Engineer: The target is a DUF2922 domain-containing protein from Coprothermobacter: MVTLNLSFKTDMDKTMVLRIPDPVMDLTTQQIQEAASAIVVTGVIKSEKLGKPVQLVDANYVERTATDMLP

The starting binder is a nanobody: QVQLQESGGGLVQPGGSLRLSCAASGRTVSDLPISWFRQAPGKEREFVAVAILFLGRIFYADSVQGRFTVSRDDAKNTVYLQMNSLKPEDTAVYYCAIYDLLSDGELYQYWGQGTQVTVSA

Where do they meet?

Analyst: The nanobody covers a target helix running through Q30, E34, A38 and T42, along with I20 on a strand and L27, V44 and I45 in loops. Numbering is sequential along each chain, without an antibody scheme. All structures and outcomes here are computed rather than measured.

Engineer: Binder D31 grazes target E34, F59 rests on target V44 and I45, and L101 contacts target Q30 and E34. Does D31→S/F59→N/L101→Y improve binding?

Analyst: No, predicted binding is worse, and no reliable pose emerges. Losing the ring at 59 may uncover a hydrophobic patch, but the three effects cannot be separated.

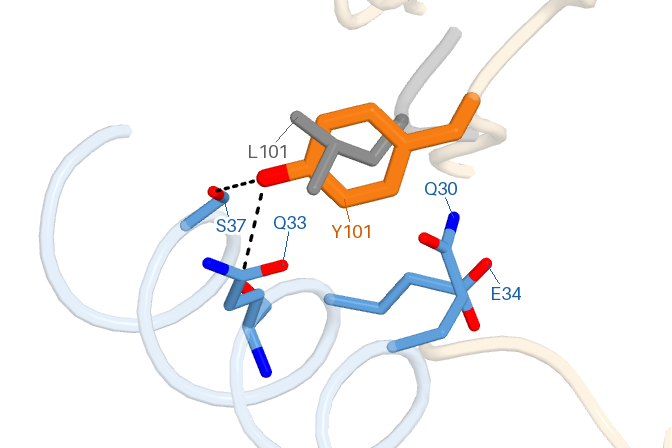
L101→Y beside target Q30, Q33, E34 and S37, with the old side chain gray, the new one orange and target residues blue. Here and below, any dashes link polar atoms that lie close in one sampled model; the text goes by what most predictions agree on, which may be fewer bonds.

Engineer: Binder I52, in CDR2, lies against target A35 and I39. Which way does binding move with I52→N?

Analyst: Downward, in the prediction. The pose becomes uncertain, probably because a polar amide is costly to bury against two nonpolar side chains.

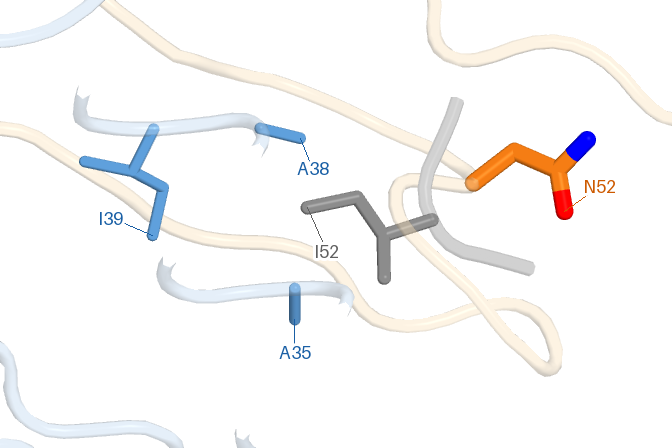
I52→N beside target A35, A38 and I39.

Engineer: Binder P33 meets target E34 and A38, F59 covers target V44 and I45, and Q109 brushes target V41. Does P33→V/F59→G/Q109→N lose affinity?

Analyst: Yes, predicted affinity falls, with no dependable placement. Glycine removes the whole side chain at 59, a plausible cause that this variant does not isolate.

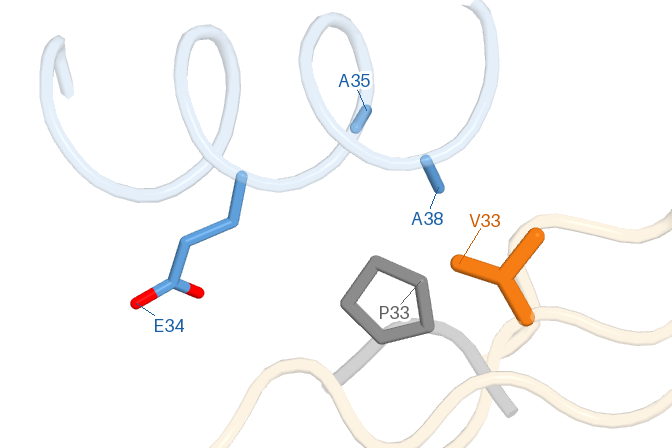
P33→V beside target E34, A35 and A38.

Engineer: Binder R57 leans on target I20, and D100 sits near target E34. Suppose R57→L/D100→V is introduced. What happens?

Analyst: Binding is predicted to improve, making this the best design so far. L57 lightly touches target L18 and I20, and V100 grazes target E34. That glutamate gains a salt bridge from binder R27 and a backbone hydrogen bond from L101, though some packing on target V41 and T42 goes. Relief of charge repulsion probably helps, but either substitution could contribute.

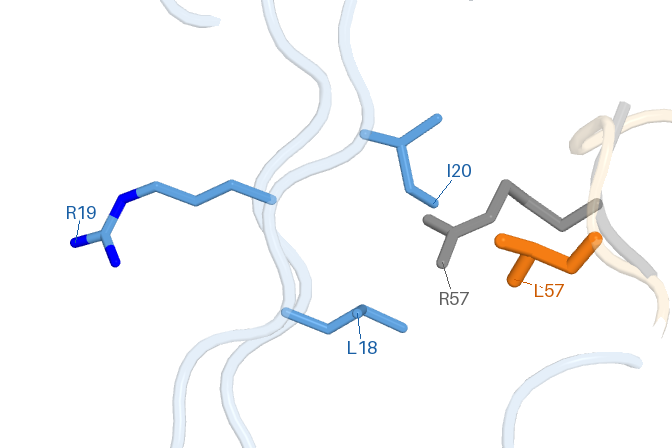
R57→L beside target L18, R19 and I20.

Engineer: Binder L55 contacts target I20. How does L55→Y fare against the best design so far?

Analyst: It is predicted to fare worse. With no trustworthy pose, contacts cannot explain why, though tyrosine may be too bulky here.

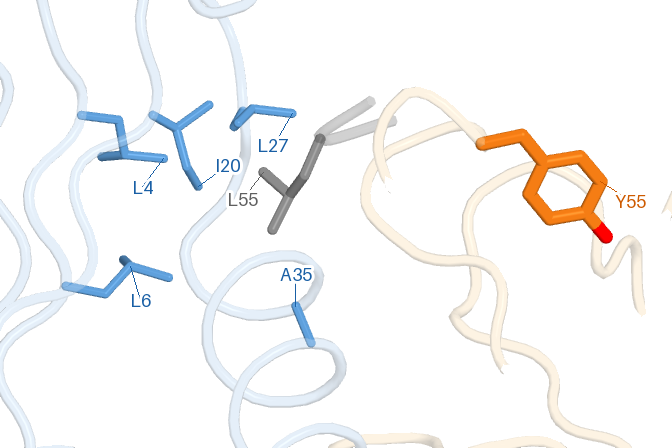
L55→Y, laid onto the earlier design's pose, beside target L4, L6, I20, L27 and A35.

Engineer: Binder F54 sits on target L27, Q31 and A35, P33 on target E34 and A38, and F59 on target V44 and I45. Does P33→T/F54→E/F59→H bind better?

Analyst: No, computed binding is far worse, and the pose is unresolved. Three packing residues become more polar together, which likely undermines the hydrophobic interface.

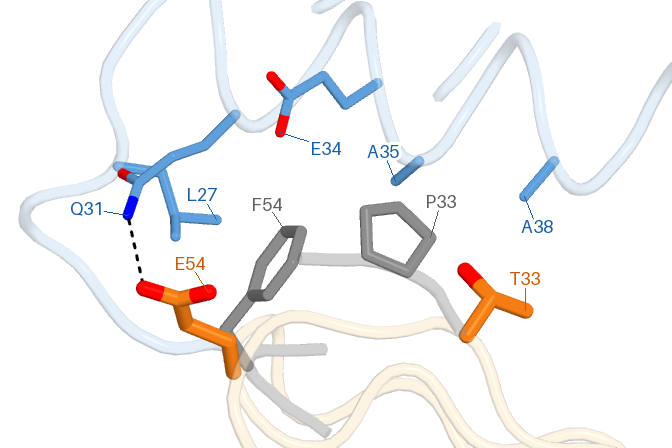
F54→E and P33→T beside target L27, Q31, E34, A35 and A38.

Engineer: Binder Q109, in CDR3, just reaches target V41. Where does Q109→V take binding?

Analyst: Upward, by prediction, so it is kept. V109 still only brushes target V41, while binder F37 gains packing on target T42 and I52 on target A38. The benefit may be indirect, through how the nanobody sits.

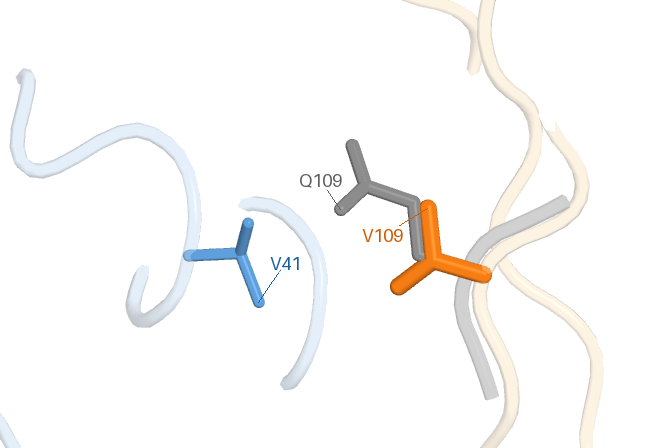
Q109→V beside target V41.

Engineer: Binder L32 grazes target E34, F54 covers target L27, Q31 and A35, and L55 meets target I20. Does L32→I/F54→L/L55→R cost affinity?

Analyst: Yes, the predicted loss is large. I32 still grazes target E34, but L54 has no lasting contact and R55 merely skims target V24. Lost CDR2 packing is the likely reason.

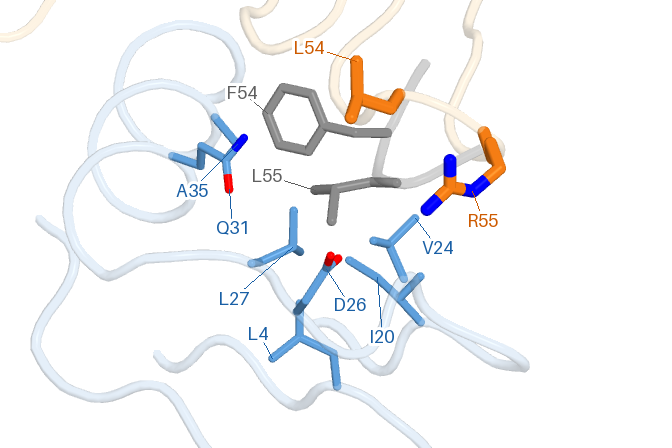
F54→L and L55→R beside target L4, I20, V24, D26, L27, Q31 and A35.

Engineer: Binder L55 touches target I20, while L101 lies on target Q30 and E34. What would L55→W/L101→T do?

Analyst: Binding is expected to weaken greatly. W55 reaches target L4, L6, I20, L27 and A35, and T101 adds a hydrogen bond to target E34. However, binder R27 loses its salt bridge, I52 leaves target A38, and F59 leaves target I45. The large ring may gain its contacts by displacing the rest of the interface, although threonine could share the blame.

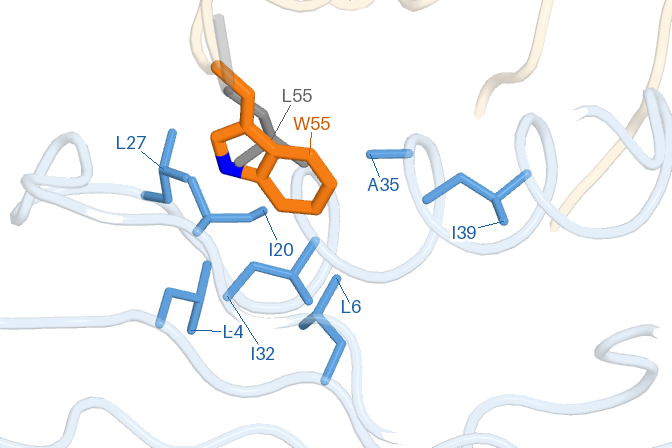
L55→W beside target L4, L6, I20, L27, I32, A35 and I39.

Engineer: Binder F54 contacts target L27, Q31 and A35, and Y99 contacts target S37, A38 and V41. How does F54→H/Y99→R compare?

Analyst: It fares far worse in the prediction, without a credible pose. Both patches are largely nonpolar and probably accommodate polar or charged replacements poorly.

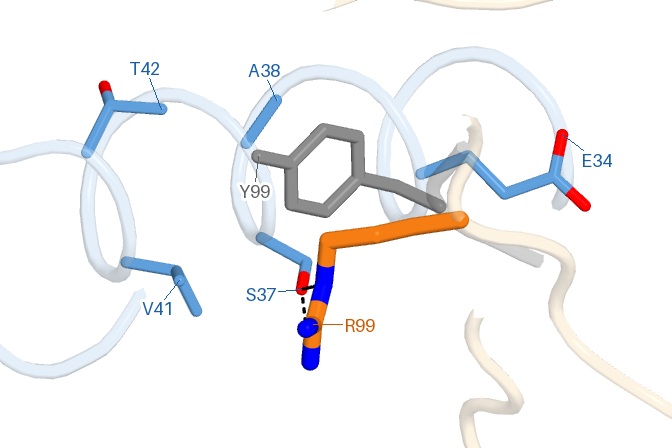
Y99→R beside target E34, S37, A38, V41 and T42.

Engineer: Binder L107 rests against target Q33 and S37. Is binding better with L107→N?

Analyst: Yes, predicted binding improves, and the substitution carries forward. N107 keeps target S37, while binder L101 picks up target Q33. An amide may suit this polar part of the helix better than leucine does.

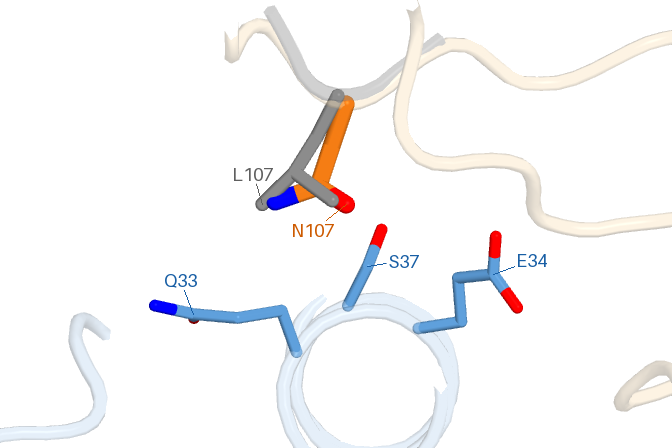
L107→N beside target Q33, E34 and S37.

Engineer: Binder L32 skims target E34, and Y99 covers target S37, A38 and V41. Which direction does binding go with L32→P/Y99→G?

Analyst: Modelled binding goes down. P32 packs against target E34 and new hydrogen bonds form elsewhere, but G99 scarcely reaches the helix, and binder L101 loses its backbone bond to target E34. The missing ring and a more flexible CDR3 may outweigh the gains.

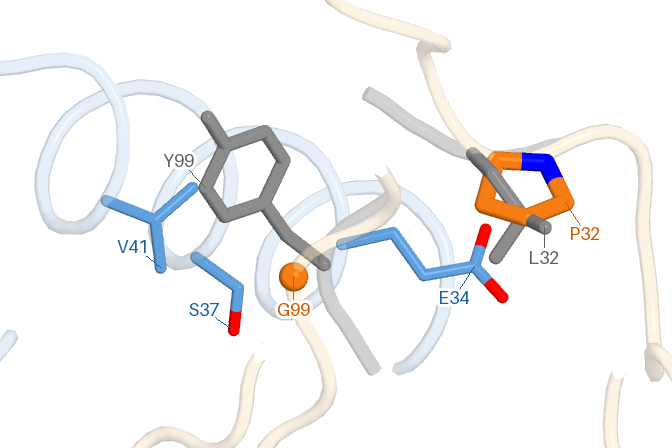
Y99→G and L32→P beside target E34, S37 and V41, with the old binder laid onto the new pose.

Engineer: Binder L57 only brushes target L18 and I20. Does L57→H lose affinity?

Analyst: Yes, predicted affinity drops sharply. H57 makes no stable contact. Histidine may suit those nonpolar strand residues poorly, but such light contacts do not explain so large a loss.

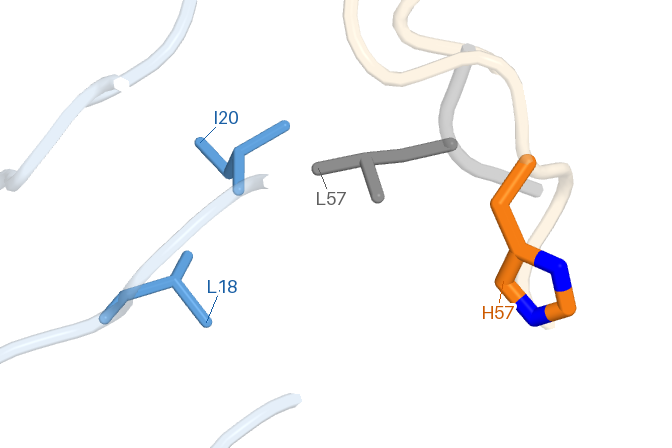
L57→H beside target L18 and I20.

Engineer: Binder L32 grazes target E34, Y99 meets target S37, A38 and V41, and E106 has no regular contact. Suppose the variant is L32→V/Y99→F/E106→R. What follows?

Analyst: Binding is expected to improve, and this becomes the best design so far. F99 keeps target A38 and V41 and trades S37 for T42. V32 still grazes target E34, and R106 stays free. Dropping the hydroxyl may favor nonpolar packing, but no single substitution can take the credit.

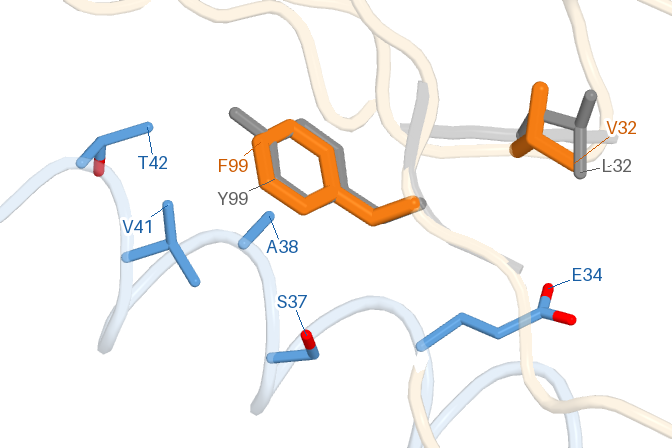
Y99→F and L32→V beside target E34, S37, A38, V41 and T42.

Engineer: Binder S35 lightly touches target T42. How does S35→K fare?

Analyst: Worse, according to the prediction. K35 finds no steady partner. Despite gains elsewhere, binder F37, L101 and N107 lose packing on target T42, Q30 and S37, respectively. The long, charged side chain may disturb its neighbors.

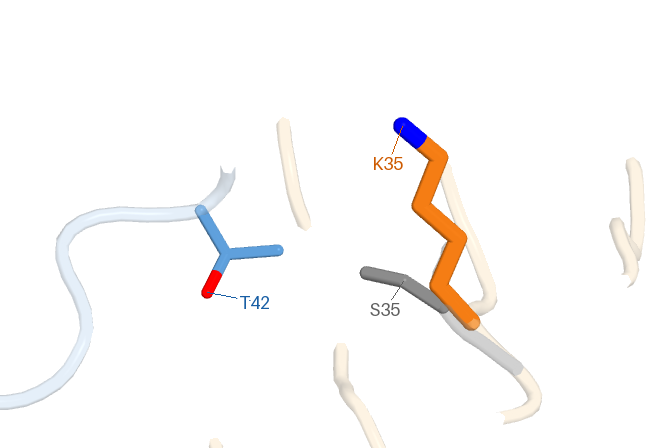
S35→K beside target T42.

Engineer: Binder D31 skims target Q31 and E34, while S103 and D104 make no lasting contact. Does D31→E/S103→P/D104→S bind better?

Analyst: No, predicted binding is about the same, so these are not kept. Contacts are unchanged, suggesting that these positions are peripheral.

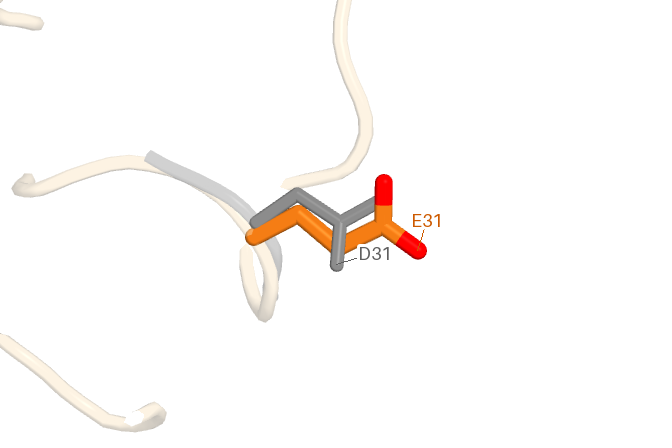
D31→E, with no target residue close enough to draw.

Engineer: Binder Y108 has no stable target contact. Which way does Y108→V move binding?

Analyst: Computed binding stays flat, and tyrosine is retained. V108 also lacks a partner, so the ring probably adds little to the interface.

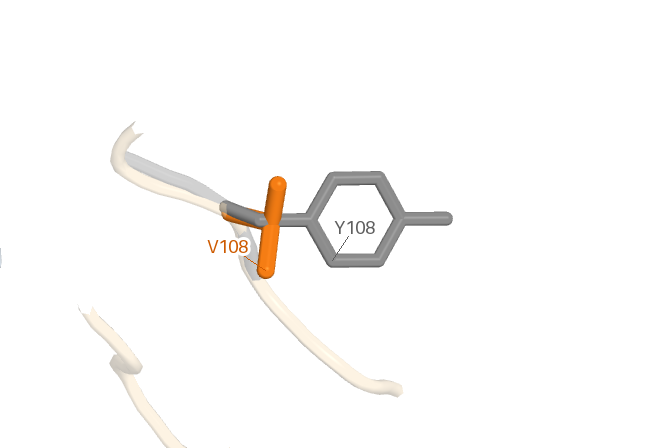
Y108→V, with no target residue near enough to show.

Engineer: Binder D31 still grazes target Q31 and E34. Does D31→E alone lose affinity?

Analyst: No, predicted affinity is about the same, and aspartate stays. E31 brushes only target E34. The same charge on a longer side chain seems to matter little at this edge.

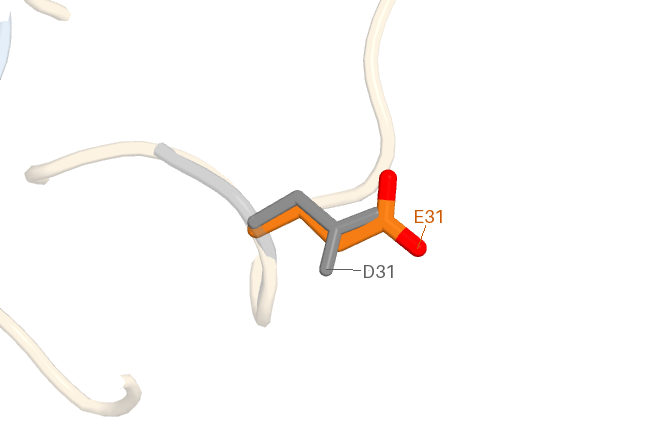
D31→E, with no target residue within drawing range.

Engineer: Binder R27 forms a salt bridge with target E34, and L101 lies along target Q30, Q33 and E34. What would happen with R27→G/L101→F?

Analyst: Little change is predicted, and neither is adopted. F101 preserves the packing and the backbone bond to target E34. G27 loses the bridge, while binder L57 settles onto target I20. Either the bridge is dispensable or the other changes offset its loss.

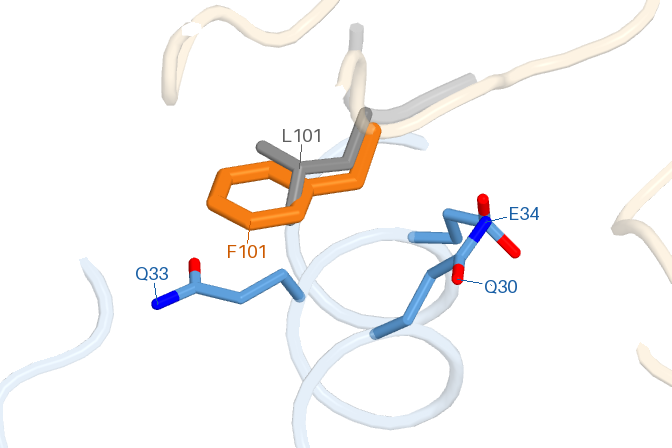
L101→F beside target Q30, Q33 and E34.

Engineer: Which design is best overall?

Analyst: The one carrying L32→V/R57→L/Y99→F/D100→V/E106→R/L107→N/Q109→V. It has a confidently modelled interface and is predicted to bind far better than the starting nanobody: QVQLQESGGGLVQPGGSLRLSCAASGRTVSDVPISWFRQAPGKEREFVAVAILFLGLIFYADSVQGRFTVSRDDAKNTVYLQMNSLKPEDTAVYYCAIFVLLSDGRNYVYWGQGTQVTVSA

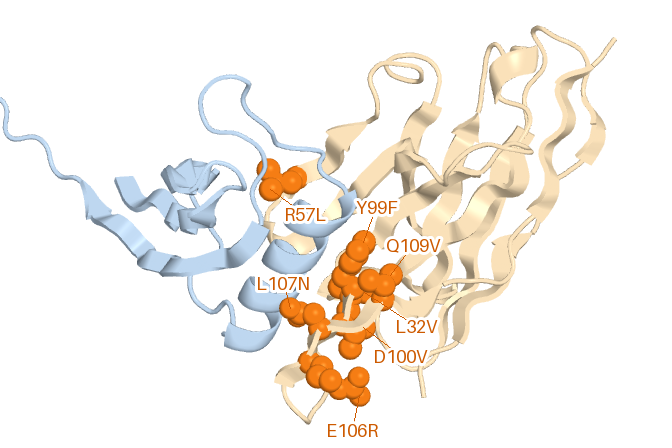
The final complex, with the target pale blue, the binder pale orange and side chains that differ from the start as orange spheres.

Engineer: What does this target want from a binder?

Analyst: The predictions favor a hydrophobic surface fitted around the target helix. Binder I52 covers target A35 and I39, F54 covers target L27, Q31 and A35, and F99 covers target A38, V41 and T42. Binder P33 sits against the helix, while F37, F47, V50 and F59 together cover target T42, V44 and I45. Aromatic rings appear preferable at binder positions 54, 59 and 99, though that evidence comes from combined substitutions. Leucine is favored at 55 and 57, valine at 109, and asparagine at the more polar 107.

Near target E34, the predictions favor an uncharged residue at binder position 100, seen only together with L57, and leucine or perhaps phenylalanine at 101. They argue against asparagine at 52, histidine at 57, lysine at 35 and large aromatics at 55, even where a bigger side chain touches more of the target.